# Mutating a nanobody against a Collimonas YfbU domain-containing protein

Our target is a YfbU domain-containing protein from Collimonas: MELSDAEKLILTMLCEVHQHLDIAGDVDPKFVQSALHSGNTWGLRWKYGALYDGNARSDPPIVKEVVRILDMWSAIEDGYDALRSLDQDRVAASISPRQCEVKFLGFDSDTEFEHANIASFLIKDMQRFPKFAGRDIHSHLPSISIYRRMVRAFEPLQKLIGKGRLNADQLIALLNENTGPRSNFLKLV

Our starting nanobody, numbered sequentially along the chain, is: QVQLVETGGGLVQPGGSLKLSCAASGSTYDIDDMGWYRQAPGKQRELVATMNDLGDFVSEDSVKGRFTISRDNAKNTVYLQMNSLKPEDTAVYYCNALDKVYNREEYWGQGTQVTVSS

Predicted complex (target, then binder):
């Protein structure tokens, strides 16, 4: 949803009035204000889609990218956490000899701010990814190029497994996608 | 709602070719993946090929080199070019579309019969 500066100001004032009057309606003014302040007004369609039928063409492409990254990491962590201890050790050993836990580390706060902002909104305001609730997703490690390669490998695997979980061999293959021309280090934050 | 309409099925001799087409209509703006599954009598439905909105695809090993998936995003249409057809390819072919992001919903066509026999 694109909003003019005038529309943003009007919505801000209406949210303040709505909250002051303590209106028990279908629209949550705190959510609307959060979407305005963070620049995530696409979230208004997601939460109030019945109000915007036919006018929303698509979300910004970066929103879809962030959702795919979070879906992938949710599947990676679920698959890893469900493995037997021996298979967990095998996955960890195959990635790096200094490997900690297989976990989503987030986005670099300086160079990947837009991704981090959208991820925070999806997790905190939309409550779309409860697995990541309460986690620090602001890292010091630029990771978008690595995540993009991993997502391209993950989507075929997801089609093959359907409703199942990633097994150890699939996790190893997916997590080693960052081994292209670059080092295959798993970075810690 | 998304509706999927398959066309192009039929009877063909071994070694022959068919081209399947599937057009999506309705709320198609949020569709990410489109593709084809098949189900032979007495068997489970299996993936044949899928393609995302960026053109990346995956296909089952038994059809690689023989089947080619393609997609026209402007028409919301996915195609399956099937060459060098074998009796084992006899099945009902189902179109599939997936909204992975917005609605997290999967849509299916009614299927089109492909029969490969002498």
């Amino acid at each position: 949803m694109e909003l003019s500066d005038a529309e943003k100001l009007i919505l801000t004032m209406l949210c303040e009035v709505h909250q002051h009057l303590d209106i028990a309606g279908d629209v949550d003014p705190k959510f609307v204000q959060s979407a305005l302040h963070s620049g995530n007004t696409w979230g208004l369609r997601w939460k109030y889609g019945a109000l915007y039928d036919g006018n929303a063409r698509s979300d910004p492409p970066i929103v879809k990218e962030v959702v795919r990254i979070l879906d992938m990491w949710s599947a990676i962590e679920d698959g890893y956490d469900a493995l037997r201890s021996l298979d967990q050790d095998r996955v960890a050993a195959s990635i790096s000899p200094r490997q900690c836990e297989v976990k989503f580390l987030g986005f670099d706060s300086d160079t990947e701010f837009e991704h981090a902002n959208i991820a925070s909104f999806l997790i905190k305001d939309m409550q779309r990814f409860p697995k990541f609730a309460g986690r620090d997703i602001h890292s010091h490690l630029p990771s978008i190029s690595i995540y993009r390669r991993m997502v391209r490998a993950f989507e075929p695997l997801q089609k093959l497994i359907g409703k199942g979980r990633l097994n150890a061999d699939q996790l190893i293959a997916l997590l080693n996608e960052n081994t292209g021309p670059r080092s295959n280090f798993l970075k810690l934050v | 709602q998304v509706q999927l309409v398959e066309t192009g099925g039929g009877l063909v001799q071994p070694g022959g070719s068919l081209k399947l087409s599937c057009a999506a209509s309705g709320s198609t703006y949020d569709i990410d993946d489109m593709g084809w599954y098949r189900q032979a009598p007495g068997k489970q439905r299996e993936l044949v090929a899928t393609m995302n909105d960026l053109g990346d695809f995956v296909s089952e090993d038994s059809v690689k080199g023989r089947f080619t998936i393609s997609r026209d995003n402007a028409k919301n249409t996915v195609y399956l070019q099937m060459n060098s057809l074998k009796p084992e390819d006899t099945a009902v072919y189902y179109c599939n579309a997936l909204d992975k992001v917005y609605n997290r919903e999967e849509y299916w066509g009614q299927g089109t019969q492909v029969t490969v026999s002498s």

Every structure and binding outcome here is a computer prediction rather than a measurement.

## Trial 1: Arg104Ser

We begin in the nanobody's CDR3, where Arg104 forms a salt bridge with target Asp71 but sits near the positive Arg128. With serine, predicted binding is essentially unchanged, so we keep the parent sequence. Serine only grazes Arg128; perhaps the lost attraction and the relieved repulsion cancel.

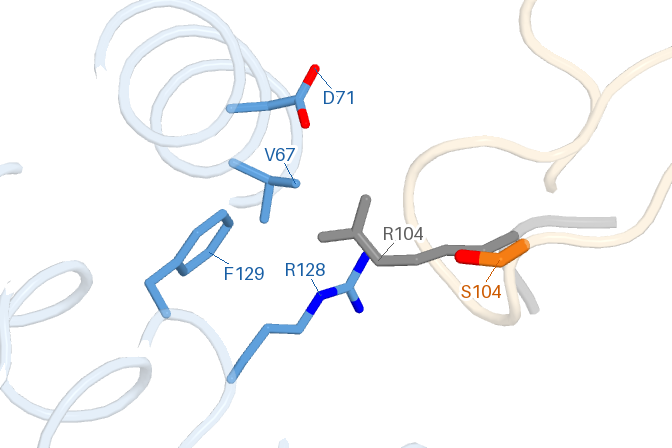
Arg104Ser, with the old side chain gray, the new one orange, and target residues including Asp71 and Arg128 blue. Throughout, dashed lines are the polar contacts of just the one model drawn; a bond that most other predictions lack is treated as absent in the text.

## Trial 2: Thr50Leu

In CDR2, Thr50 rests against target Lys159. Leucine makes predicted binding weaker. It keeps that contact, but the binder's Lys100 now lies near Lys159, which may add repulsion.

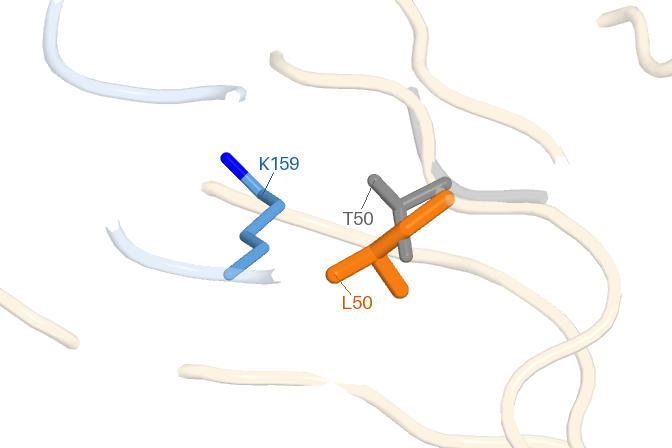
Thr50Leu beside target Lys159.

## Trial 3: Tyr29Met and Asp53Lys

Tyr29 in CDR1 leans on target Arg57, while Asp53 in CDR2 makes salt bridges to target Lys64 and Arg68. With methionine and lysine, predicted binding is far weaker, and no reliable pose emerges. Reversing a charge beside two positive residues is a likely cause, though we cannot separate the mutations.

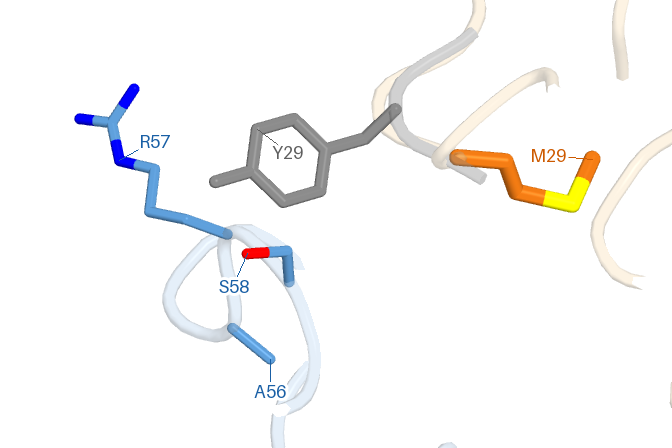
Tyr29Met laid onto the parent's pose, near target Ala56, Arg57 and Ser58.

## Trial 4: Asp32Glu and Leu54Val

Asp32 in CDR1 also pairs with target Lys64 and Arg68, and Leu54 in CDR2 brushes Arg68 and Arg152. Lengthening the first and shortening the second weakens predicted binding.

Glu32 keeps the Arg68 salt bridge but merely rests against Lys64, and Val54 makes no lasting contact. Binder Asp33 also stops packing against target Lys159. Any of these losses could contribute.

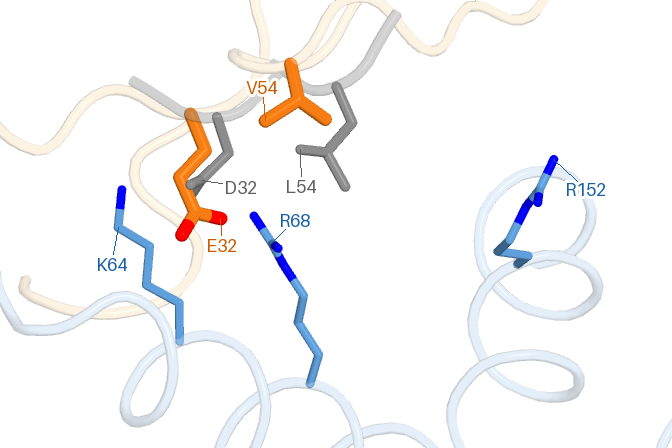
Asp32Glu and Leu54Val with target Lys64, Arg68 and Arg152.

## Trial 5: Asp32Ala and Asp53His

Now we replace both aspartates that pair with target Lys64 and Arg68. Predicted binding is much weaker, and the nanobody cannot be placed with confidence. This positive patch probably needs at least one acidic partner.

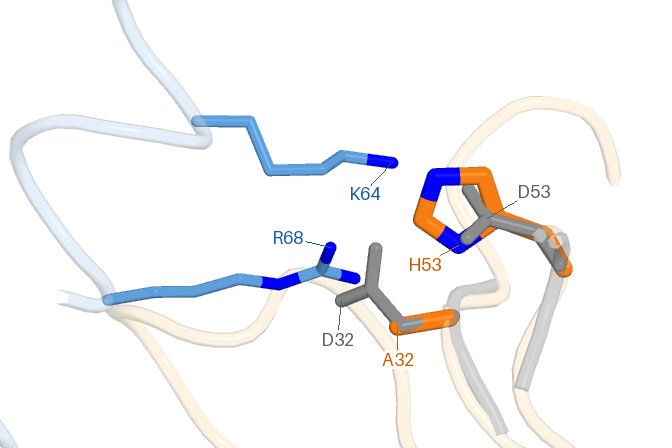
Asp53His and Asp32Ala laid onto the parent's pose, beside target Lys64 and Arg68.

## Trial 6: Tyr29Thr and Arg104Thr

Threonines replace Tyr29, which lies against target Arg57, and Arg104, the partner of target Asp71. The result is far weaker predicted binding, without a dependable pose. Since serine is tolerated at 104, losing that salt bridge seems insufficient, and the contacts leave the drop unexplained.

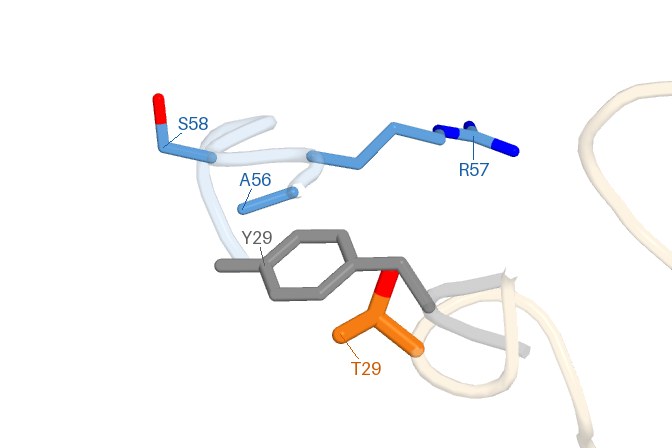
Tyr29Thr near target Ala56, Arg57 and Ser58.

## Trial 7: Tyr102Glu

Tyr102 in CDR3 lies against target Arg45 and Trp46 and makes a backbone hydrogen bond to Arg128. With glutamate, predicted binding is much weaker, and we get no trustworthy pose. Despite the nearby arginines, a smaller, acidic side chain may be a poor partner for Trp46.

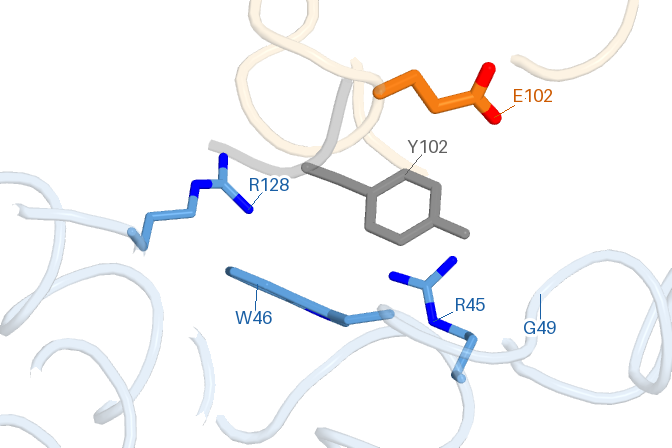
Tyr102Glu laid onto the parent's pose, among target Arg45, Trp46 and Arg128.

## Trial 8: Tyr29Asp

Still working from the starting nanobody, we swap Tyr29, which touches target Arg57, for aspartate. Predicted binding is stronger, and this becomes the parent sequence.

Asp29 only skims target Ala56 and Ser58. Over in CDR2, however, Leu54 and Asp56 now settle against target Arg152, with Leu54 adding a backbone hydrogen bond. The benefit may come from a shift in how the nanobody sits.

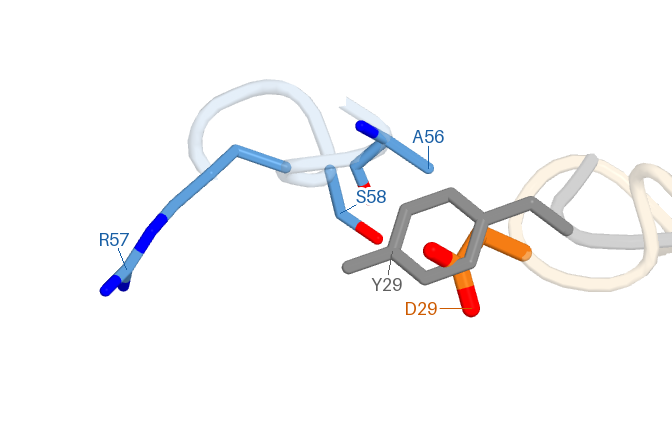
Tyr29Asp near target Ala56, Arg57 and Ser58.

## Trial 9: Asp32Asn and Tyr102Arg

In this parent sequence, Asp32 pairs with target Lys64, and Tyr102 still lies against target Arg45 and Trp46. Asparagine and arginine together strengthen predicted binding, so we carry both forward alongside Asp29.

Asn32 hydrogen-bonds to target Arg68. Arg102 keeps the Trp46 and Arg128 contacts and hydrogen-bonds to the backbone of Arg45, which may offset their like charges. Elsewhere, binder Asp29, Ile31 and Leu54 gain contacts with target Ser58, Lys64 and Arg68, respectively, although Lys100 loses its salt bridge to target Glu155. We cannot credit either mutation alone.

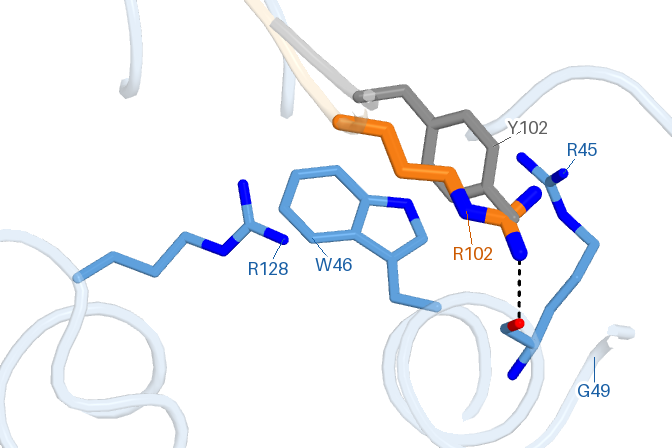
Tyr102Arg among target Arg45, Trp46 and Arg128.

## Trial 10: Leu54Gln and Arg102Pro

Leu54 now sits against target Arg68 and Arg152, while Arg102 engages target Arg45, Trp46 and Arg128. Glutamine and proline leave predicted binding far weaker, with no convincing pose. Proline lacks both arginine's reach and a backbone amide hydrogen, so it may disrupt CDR3; glutamine may also pack less well.

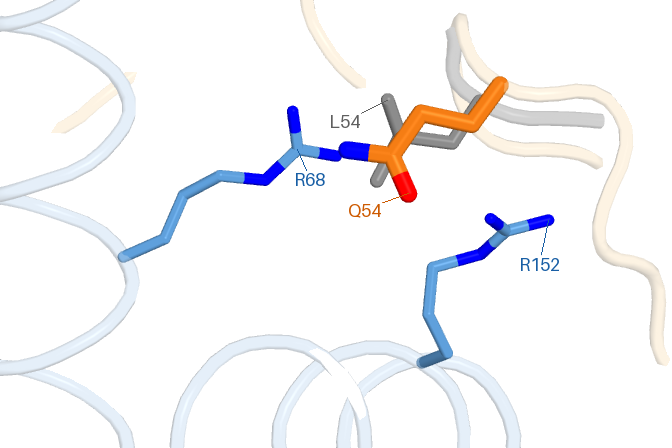
Leu54Gln laid onto the parent's pose, beside target Arg68 and Arg152.

## Trial 11: Ile31Val and Asn52Thr

Ile31 in CDR1 makes a backbone hydrogen bond to target Lys64, and Asn52 in CDR2 hydrogen-bonds to target Glu155. With valine and threonine, predicted binding is weaker. Both make only glancing contact, and a new hydrogen bond from binder Asn96 to target Lys159 apparently cannot compensate.

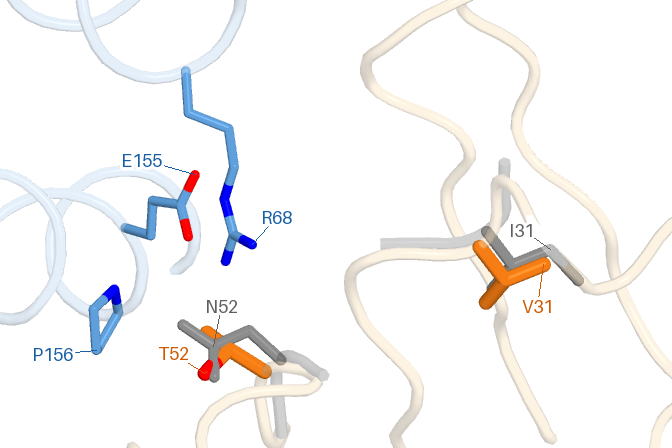
Asn52Thr and Ile31Val with target Arg68, Glu155 and Pro156.

## Trial 12: Asp53Thr and Leu54Ile

Next we change two neighbours: Asp53, paired with target Lys64 and Arg68, and Leu54, resting on Arg68 and Arg152. Predicted binding becomes much weaker, and the pose is uncertain. Every variant lacking Asp53 fares this way, suggesting its charge matters, though each carries a second mutation.

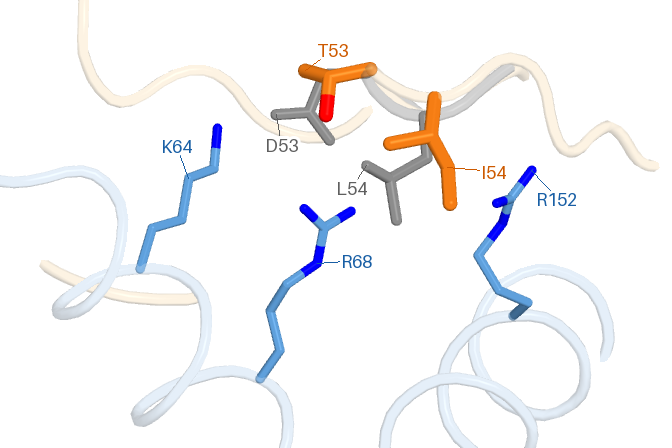
Leu54Ile and Asp53Thr laid onto the parent's pose, near target Lys64, Arg68 and Arg152.

## Trial 13: Asn52Gln and Leu54Tyr

Here we enlarge Asn52, the partner of target Glu155, and Leu54, beside target Arg68 and Arg152. We get far weaker predicted binding.

Tyr54 touches both arginines and hydrogen-bonds to Glu155, but Gln52 hardly engages. The backbone bond to Arg152 disappears, as do hydrogen bonds from binder Asp29, Ile31 and Asn32. Extra bulk in CDR2 may be displacing CDR1.

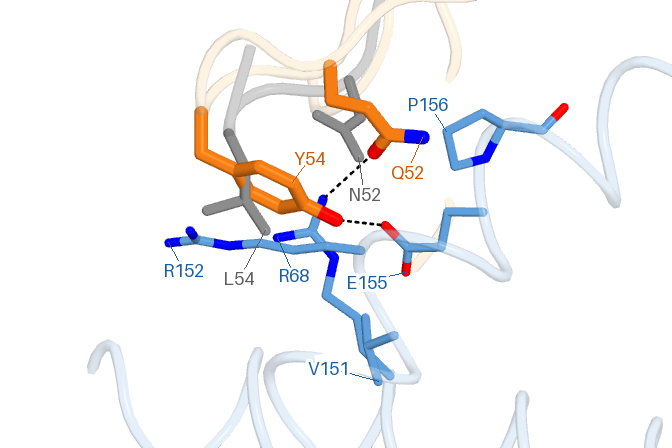
Leu54Tyr and Asn52Gln with target Arg68, Arg152, Glu155 and Pro156.

## Trial 14: Asn32Trp and Lys100Tyr

Aromatic residues replace Asn32, hydrogen-bonded to target Arg68, and CDR3's Lys100, hydrogen-bonded to target Gln158. Predicted binding comes out weaker.

Trp32 spreads over target Lys64, Val67 and Arg68. Tyr100 meets target Trp46, Lys64 and Val67 and bonds to Asp59 and Arg128. Yet both original hydrogen bonds go, along with Arg102's bond to the target's Arg45 backbone, and those losses may outweigh the added packing.

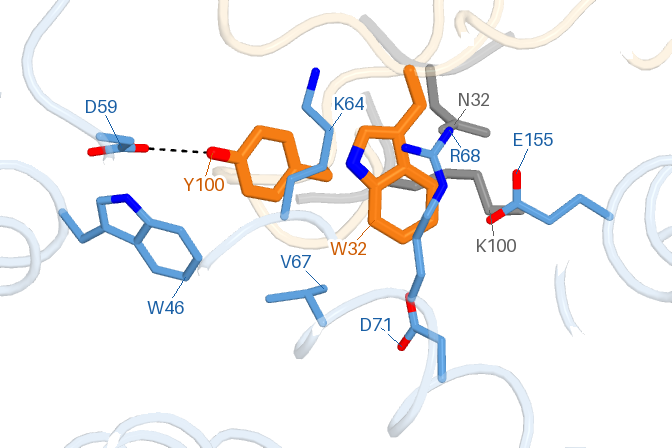
Lys100Tyr and Asn32Trp with target Trp46, Asp59, Lys64, Val67 and Arg68.

## Trial 15: Arg102Lys and Arg104Asp

Arg102 reaches the backbone of target Arg45, and Arg104 pairs with target Asp71. Substituting lysine and aspartate weakens predicted binding.

Lys102 keeps the Trp46 and Arg128 contacts but loses the Arg45 hydrogen bond, and Asp104 finds no stable partner. Binder Lys100 takes over the Asp71 salt bridge, seemingly without making up the difference.

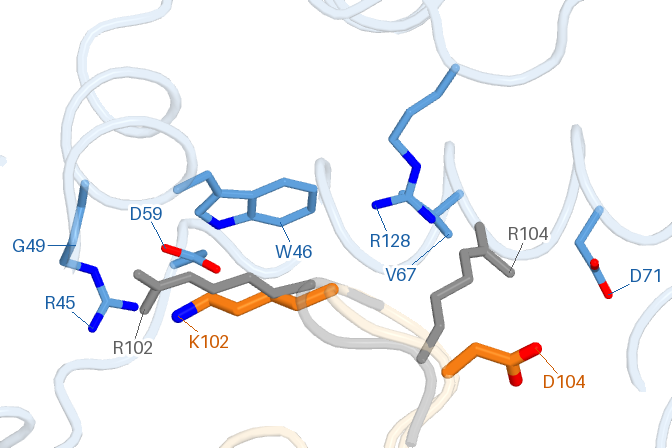
Arg102Lys and Arg104Asp with target Arg45, Trp46, Asp71 and Arg128.

## Tyr29Asp, Asp32Asn and Tyr102Arg together

Our best design comes from trial 9, with predicted binding far stronger than at the start and a confidently modelled interface: QVQLVETGGGLVQPGGSLKLSCAASGSTDDINDMGWYRQAPGKQRELVATMNDLGDFVSEDSVKGRFTISRDNAKNTVYLQMNSLKPEDTAVYYCNALDKVRNREEYWGQGTQVTVSS

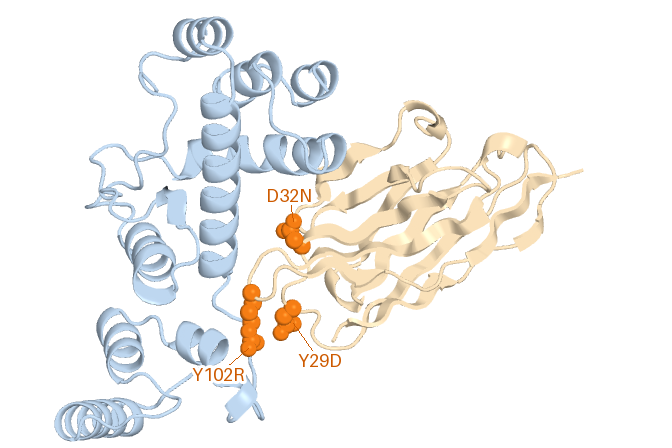
The whole complex, with the target pale blue, the binder pale orange and the mutated side chains as orange spheres.

So what does this target want? In CDR2, the predictions favor acidic Asp53 facing target Lys64 and Arg68, acidic Asp56 facing target Arg152, and a medium-sized hydrophobic Leu54 against both arginines. Compact, polar Thr50 and Asn52 suit target Lys159 and Glu155.

In CDR1, they favor aspartate over tyrosine at 29 and retain Ile31's backbone bond, while neutral asparagine serves at 32. In CDR3, Val101 and Arg102 cover target Trp46 and make backbone bonds to Arg128, with arginine also reaching the target's Arg45 backbone. Arg104's salt bridge appears dispensable, at least in the starting nanobody.

The predictions argue against glutamate at 102 and leucine at 50. With less certainty, because the mutations come in pairs, they also discourage removing Asp53, putting proline at 102, and adding bulk at 32, 52, 54 or 100 at the expense of existing hydrogen bonds.